Q: How can a small helical protein grip a surface where leucine and alanine lie among glutamine, glutamate and arginine? It has to cover nonpolar patches while satisfying the polar groups around them. The target is the biofilm growth-associated repressor from Pseudomonadota, and the design is a 94-residue minibinder.

Target sequence: METPAIQETDYNLDAMRGAAYKASSLLKAMGNADRLMLLCQLSQGEHCVSDLEQKVGIGQPTLSQQLGVLREEMLVATRRDGKQIYYRVASAPVLAVLQVLYAQFCAPRPLFNDEAD

Starting binder: NKENEENLAFIEVIAQRAIEAALNDDAASFLFLYGAAKNHAKSFEKREKDKEVVRAVRRIVSMLKEVKREAKKGGGTLKEIYERVAEKFAKEAQ

Computed backbone of the complex, before any changes:
């Protein structure tokens, strides 16, 4: 009655293509040095726009443009608090990629010697 | 509210990833994720009204902080330290 191997193979190919499009979109959104620095900072807690400008050193209008890309791609979430807009990382895949990049490029030597907390 | 629920869910993801990093002896990833968990939790706690939820989030972050402290002392692999600390925290909850 059923031919699940053939159907499962077809669904697997479609699922693999769908995953590739999602991963490619995420990597394209992250693949800009300014946006990557913003994501690194935002992975470590939420920040308002002026705080990001000071900490990351990206000025307007570029900062608003880059945050817009991240928000449109749903990599960050926002909330309002009066006149301030706060951003935070909201994507588990983004967090995972940042984790790997940090470990490969940014991890201090020796680990656990600094008491930043 | 819905924003607090989404933020809580994300904090839970961060914490789970930190635990996984510890279980894999991945100190760099653990430190990155602990910092993220700590700071997201701090912001979440300012707005969350449910004291039981706040206490639960604080307990998770405290456990990760203890893992960091013990790892600095050098008393075993990160995995061994995590397992010891997690057991301690589980007993204290009983």
């Amino acid at each position: 009655m059923e031919t699940p191997a053939i159907q499962e193979t077809d669904y697997n190919l479609d699922a693999m293509r769908g995953a590739a499009y999602k991963a490619s979109s995420l990597l394209k959104a992250m693949g800009n040095a300014d946006r990557l620095m913003l994501l690194c900072q935002l992975s470590q807690g939420e920040h308002c726009v002026s705080d990001l400008e000071q900490k990351v050193g990206i000025g307007q209008p570029t900062l608003s443009q880059q945050l817009g890309v991240l928000r449109e791609e749903m990599l960050v979430a926002t909330r309002r608090d009066g006149k301030q807009i706060y951003y935070r990382v909201a994507s588990a895949p983004v967090l995972a990629v940042l984790q790997v990049l940090y470990a490969q490029f940014c991890a201090p030597r020796p680990l656990f010697n600094d008491e930043a907390d | 509210n819905k924003e607090n629920e989404e933020n809580l869910a994300f904090i839970e993801v961060i914490a789970q990833r930190a635990i996984e990093a510890a279980l894999n002896d991945d100190a760099a990833s653990f430190l990155f994720l602990y910092g993220a968990a700590k700071n997201h939790a701090k912001s979440f706690e300012k707005r969350e009204k449910d004291k039981e939820v706040v206490r639960a989030v604080r307990r998770i972050v405290s456990m990760l902080k203890e893992v960091k402290r013990e790892a600095k002392k050098g008393g075993g692999t990160l995995k061994e330290i995590y397992e010891r600390v997690a057991e301690k925290f589980a007993k204290e909850a009983q």

A: All structures and binding effects here are computational predictions, with no experimental measurements behind them. In the starting model, the binder's first two helices supply most of the contacts, and its third reaches target Phe112. Each candidate carries substitutions in the binder and is compared with the running best, initially this design.

Q: What happens with glutamine in place of Glu3 and isoleucine in place of Ala71?

A: The candidate ranks lower, so the starting design stays. Glu3 forms a salt bridge with target Arg79, and Ala71 rests against target Phe112. Lost charge or added bulk could be responsible, but the new complex cannot be modelled reliably.

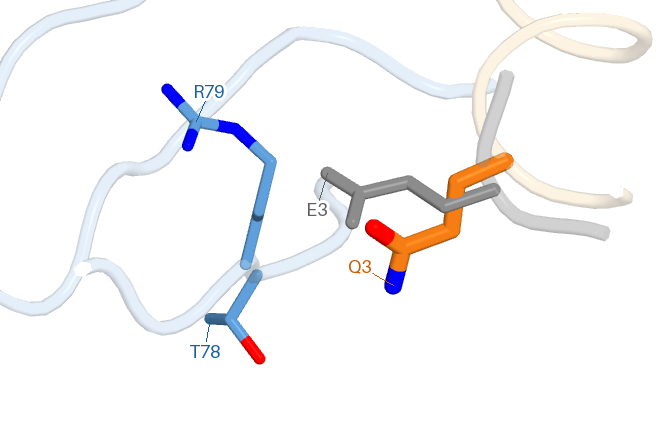
Glutamine in place of Glu3 near target Thr78 and Arg79, with the old side chain gray, the new one orange and target residues blue. In every panel, a dashed line is a polar contact in that particular model; only those that persist from model to model count as bonds in the text.

Q: And tryptophan in place of Phe10, with tyrosine in place of Val13?

A: This is predicted to bind far better and becomes the running best. Both sit in the first helix. Trp10 keeps phenylalanine's contacts with target Val89, Ala90, Ser91 and Leu95, adds Arg88 and Ala92, and hydrogen-bonds to the Val89 backbone. Tyr13 lies against target Ala92 and Leu95, where valine only grazes Ala92. The larger rings and tryptophan's NH donor plausibly outweigh contacts lost by binder Asn7, Ile14 and Arg17.

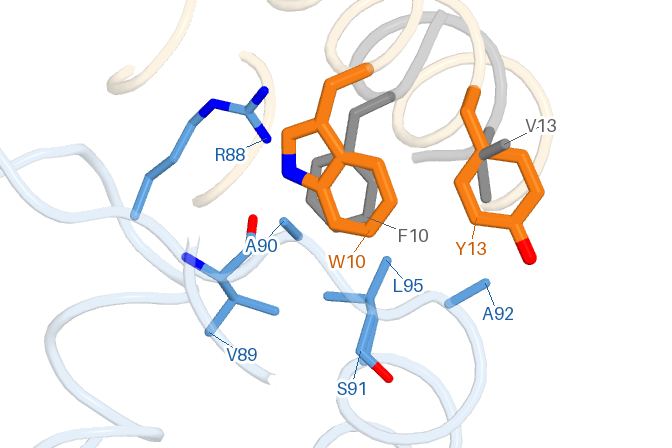
Tryptophan in place of Phe10 and tyrosine in place of Val13, beside target Arg88 through Ala92 and Leu95.

Q: What about threonine in place of Asn7 and asparagine in place of Gly35?

A: The calculation favors the pair, and both carry forward. Before and after, position 7 only brushes target Arg88, and position 35 target Gln44. Binder Ala36 even loses a backbone hydrogen bond to that glutamine, so the contacts do not explain the gain.

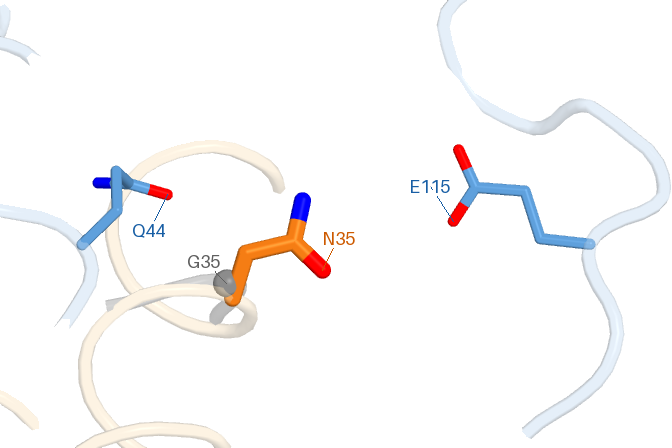
Asparagine in place of Gly35, with target Gln44 and Glu115.

Q: How does phenylalanine in place of Trp10 fare with glutamate in place of Arg47?

A: It ranks far lower and is dropped. Phe10 lacks the hydrogen bond to target Val89 and the reach to Arg88 and Ala92. In the second helix, Glu47 gives up arginine's salt bridge with target Glu46. Either loss could matter.

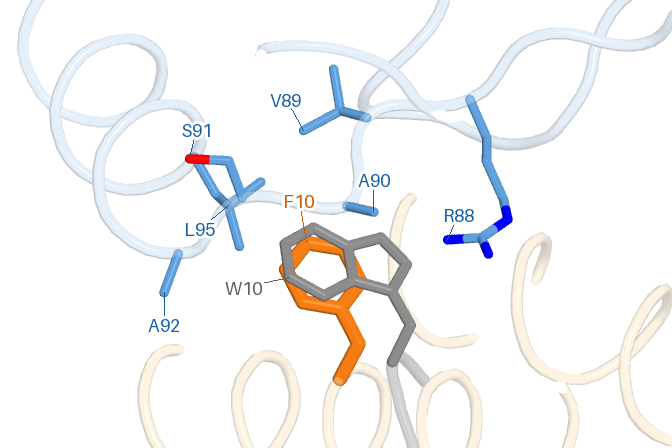
Phenylalanine in place of Trp10, beside target Arg88 through Ala92 and Leu95.

Q: Suppose there is alanine in place of Glu20, proline in place of Ala27 and leucine in place of Ala71?

A: These are predicted to be tolerated, ranking about the same, and are not kept. Position 20 has no stable target contact either way. Both original alanines touch target Phe112 and neither replacement does, suggesting that those contacts contribute little.

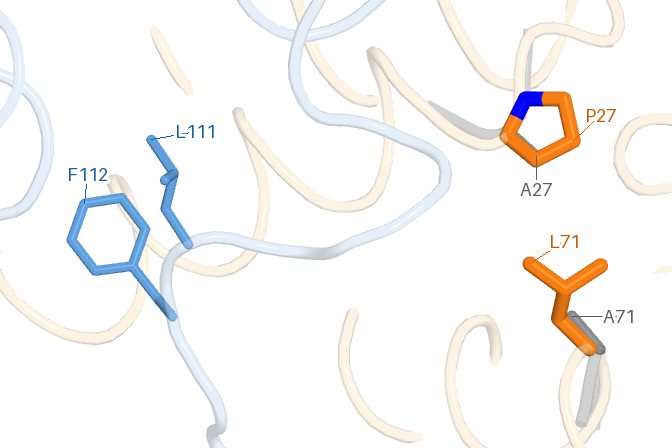
Proline in place of Ala27 and leucine in place of Ala71, with target Leu111 and Phe112.

Q: What of asparagine in place of Thr7 with phenylalanine in place of Trp10?

A: The calculation strongly disfavors it, and the running best stands. Asn7 lies more fully against target Arg88, and binder Glu3 gains a salt bridge there, but Phe10 again loses tryptophan's hydrogen bond and wider coverage. That recurring loss points to Trp10, although it is never changed alone.

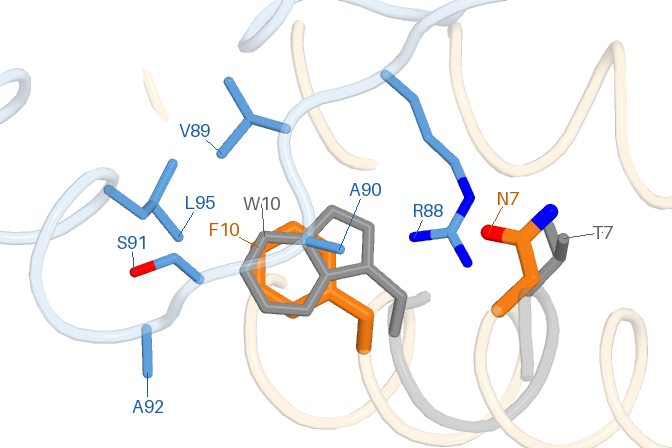
Phenylalanine in place of Trp10 and asparagine in place of Thr7, near target Arg88, Val89 and Leu95.

Q: How about isoleucine in place of Ala27, tyrosine in place of Phe32 and arginine in place of His40?

A: Together they are predicted to be very damaging, and none is kept. Ala27 touches target Phe112; Phe32 nestles among target Gln44, Leu95, Leu98, Gln99 and Tyr102; His40 hydrogen-bonds to the backbone of target Ser43. Larger side chains may crowd this face of the second helix, but there is no dependable model of their contacts.

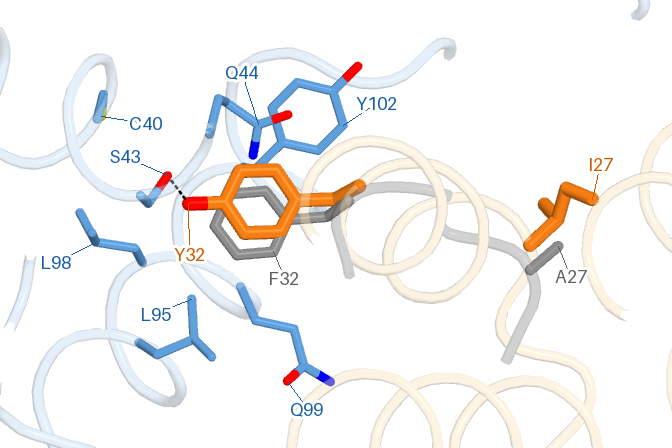
Tyrosine in place of Phe32 and isoleucine in place of Ala27, with target residues including Gln44, Leu98 and Tyr102.

Q: And tryptophan in place of Ala27 with lysine in place of Ala28?

A: The ranking is essentially unchanged, so the running best stays. Trp27 loses alanine's contact with target Phe112, while Lys28 keeps target Ala103 and trades Leu111 for Pro108. New hydrogen bonds from binder Arg17 and Tyr34 bring no evident net benefit.

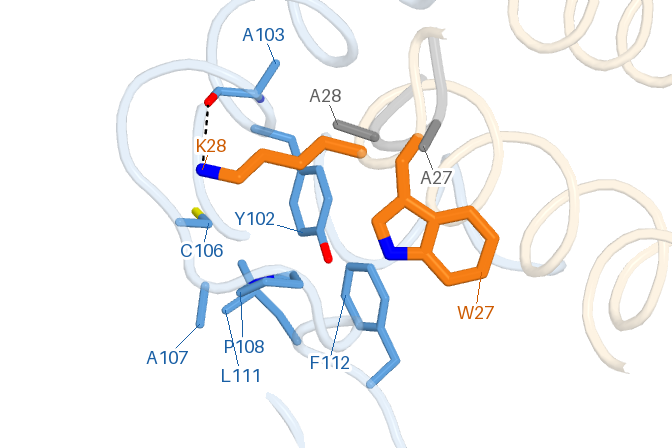
Lysine in place of Ala28 and tryptophan in place of Ala27, near target Ala103, Pro108, Leu111 and Phe112.

Q: What follows from leucine in place of each of Tyr13, Ala28 and Ala36?

A: The candidate is predicted to bind far worse and is set aside. Beforehand, Tyr13 meets target Ala92 and Leu95, Ala28 meets target Ala103 and Leu111, and Ala36 meets target Gln44. Afterwards the binder's placement is uncertain. Since position 28 can accommodate lysine, crowding at 36 is one possible cause.

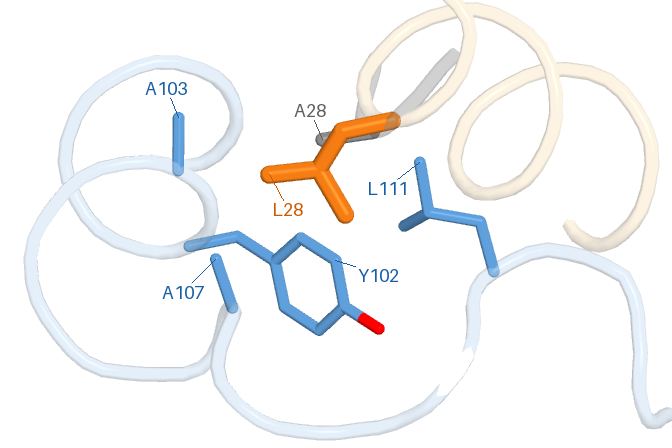
Leucine in place of Ala28, with target Tyr102, Ala103, Ala107 and Leu111.

Q: What about phenylalanine in place of Leu31, leucine in place of Asn35 and phenylalanine in place of Lys65?

A: This ranks lower and is not retained. Positions 31 and 35 exchange glancing contacts for packing against target Asp114, with Phe31 also reaching target Pro110, while position 65 leaves target Asp117. Binder Phe32 and Ala36 stop packing against target Gln44, and binder Asn39 loses its hydrogen bond there. Ala36 regains one, but a looser fit around that glutamine may be the cost.

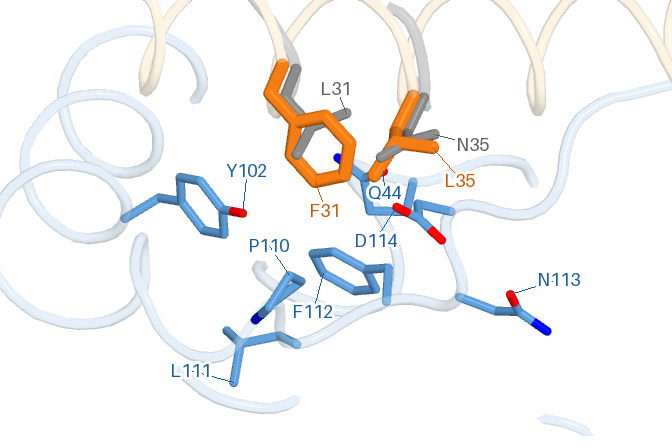
Phenylalanine in place of Leu31 and leucine in place of Asn35, near target Gln44, Pro110 and Asp114.

Q: And arginine in place of Glu3 with leucine in place of Phe30?

A: The pair is strongly disfavored by the calculation and discarded. Position 3 still touches target Arg79, now bringing a positive charge beside another. Leu30 only skims target Phe112, which Phe30 lies against. Repulsion and lost aromatic packing are both plausible causes.

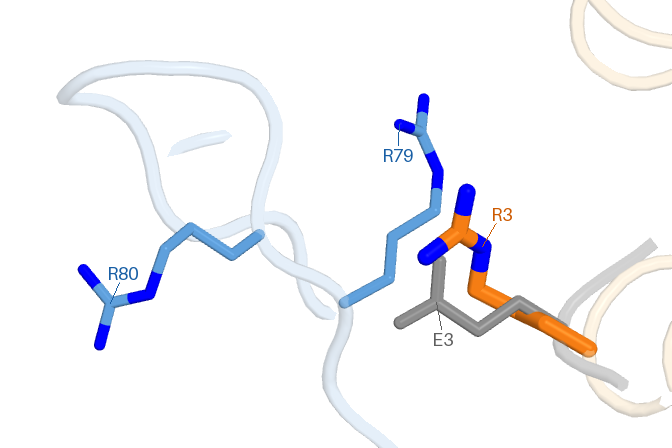
Arginine in place of Glu3, beside target Arg79 and Arg80.

Q: How does the binder fare with lysine in place of its Ser43 and aspartate in place of Arg47?

A: Predicted binding is far worse, so neither stays. Like serine, Lys43 touches target Glu46, but it puts a positive charge near target Arg79. Arg47 has that same neighbor yet forms a salt bridge with target Glu46, which the short, acidic Asp47 cannot. Binder Trp10 also loses contact with target Arg88.

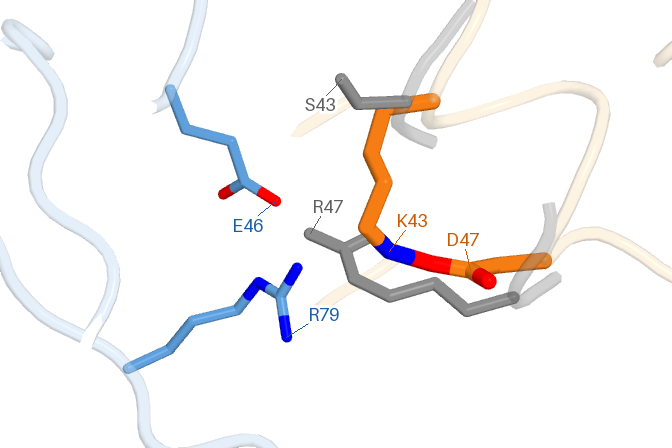
Lysine in place of binder Ser43 and aspartate in place of Arg47, with target Glu46 and Arg79.

Q: What happens with proline in place of Arg17, isoleucine in place of Phe32 and histidine in place of Lys65?

A: The candidate ranks far lower and is dropped, with no reliable bound arrangement. Arg17 has no lasting target contact, but proline could disrupt its helix. Branched isoleucine may fit poorly where the flat Phe32 ring meets target Leu98 and Tyr102. Lys65's contact with target Asp117 may also suffer.

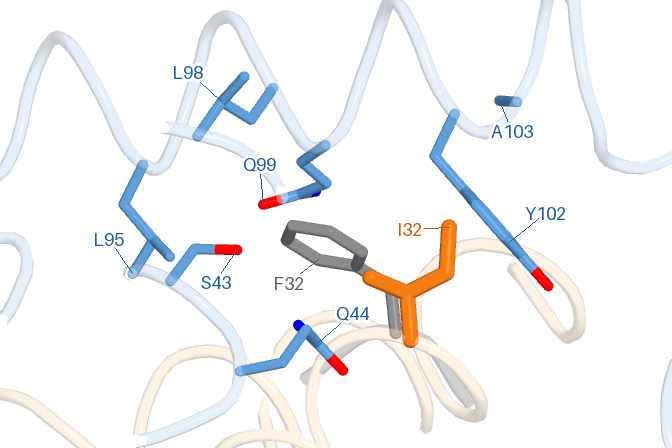
Isoleucine in place of Phe32, overlaid on the earlier design's pose near target Gln44, Leu98, Gln99 and Tyr102.

Q: What about serine in place of Asn4, leucine in place of Tyr13 and glycine in place of Ser29?

A: The combination is predicted to be advantageous and becomes the running best. Position 4 has no stable contact either way, and Leu13 touches target Ala92 and Leu95 more lightly than tyrosine. Gly29 loses serine's hydrogen bond to target Gln99, but binder Asp26 gains one. That exchange may help, though the contacts do not clearly explain the improvement.

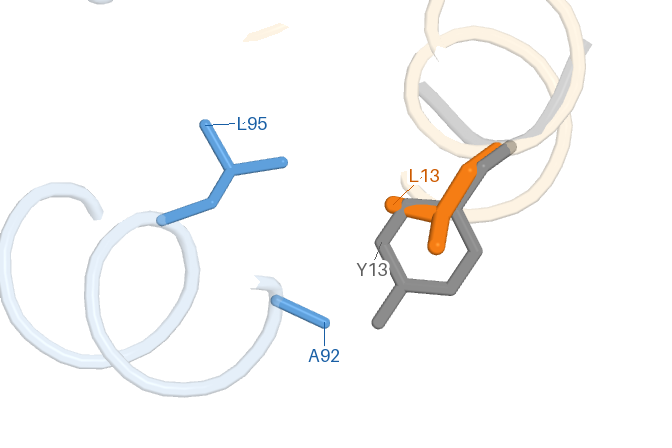
Leucine in place of Tyr13, beside target Ala92 and Leu95.

Q: And glycine in place of Asn35, phenylalanine in place of Arg59 and valine in place of Ile81?

A: The calculation disfavors them, and they are not kept. Position 35 still grazes target Gln44, and the others make no consistent target contact. Salt bridges even appear elsewhere, so the interface offers no explanation. The binder's own fold might be less stable.

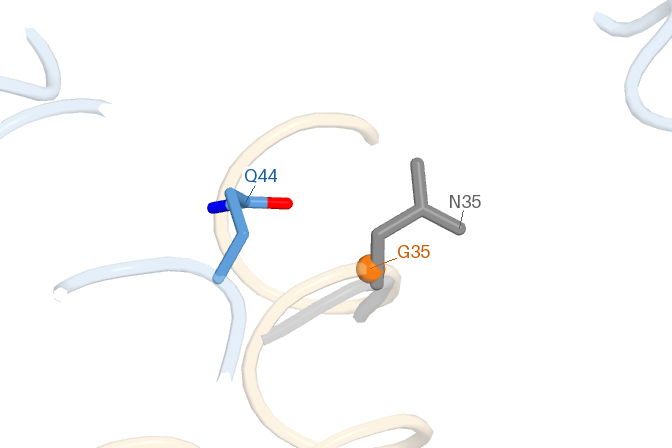
Glycine in place of Asn35, near target Gln44.

Q: What of tyrosine in place of Phe32 with histidine in place of Asn35?

A: This is predicted to bind worse, leaving the running best unchanged. Tyr32 keeps phenylalanine's contacts and adds a hydrogen bond to target Ser43, while His35, like asparagine, only brushes target Gln44. The new bond may not repay the cost of stripping water from the hydroxyl, or histidine may be responsible.

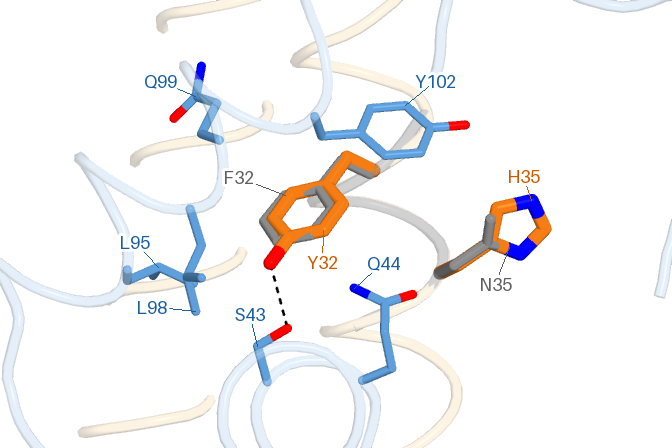
Tyrosine in place of Phe32 and histidine in place of Asn35, near target Ser43, Gln44 and Tyr102.

Q: How about glutamine in place of Trp10 and leucine in place of Phe32?

A: The pair ranks far lower and is rejected. It removes both the ring lying along target Arg88 through Ala92 and the ring beside target Leu98 and Tyr102. The smaller replacements probably cannot cover those surfaces, though their contacts cannot be predicted with confidence.

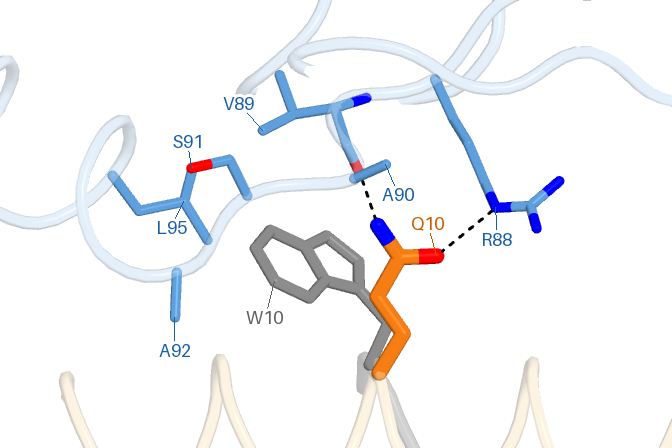
Glutamine in place of Trp10, with target Arg88 through Ala92 and Leu95.

Q: Which design ranks highest overall?

A: The one carrying Ser4, Thr7, Trp10, Leu13, Gly29 and Asn35. It is predicted to bind far better than the starting design, and its interface is modelled with confidence.

Its sequence: NKESEETLAWIELIAQRAIEAALNDDAAGFLFLYNAAKNHAKSFEKREKDKEVVRAVRRIVSMLKEVKREAKKGGGTLKEIYERVAEKFAKEAQ

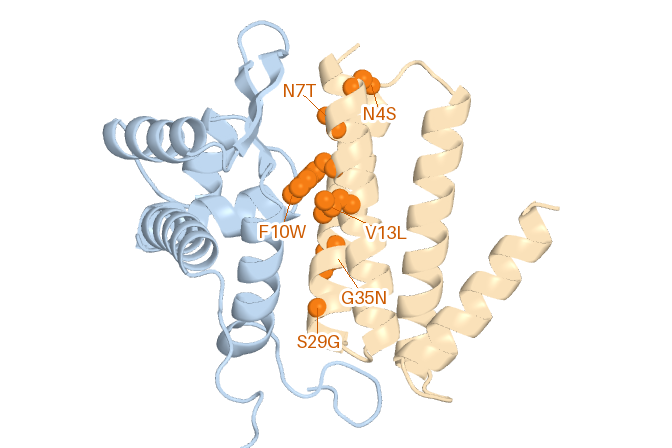
The whole final complex, with the target pale blue, the binder pale orange and side chains that differ from the start as orange spheres.

Q: What does this target want from a binder?

A: The predictions favor aromatic anchors, although grouped substitutions make individual credit an inference. Tryptophan at binder position 10 covers target Arg88 through Ala92 and bonds to the backbone there. Phenylalanine at 32 fits among target Gln44, Leu98, Gln99 and Tyr102, with binder Leu33 alongside on target Leu95.

Around them, the favored design has arginine at 47 for target Glu46, Asn39 and His40 for the target backbone from Ser43 to Gly45, and Asp26 for target Gln99. It keeps glutamate at 3, a small alanine at 36 and, for unclear reasons, asparagine at 35. Binder positions 27 and 28 appear more permissive.

The predictions argue against replacing either anchor, making 47 acidic, adding positive charge near target Arg79, or crowding target Gln44. An extra hydrogen bond or salt bridge does not by itself signal better predicted binding.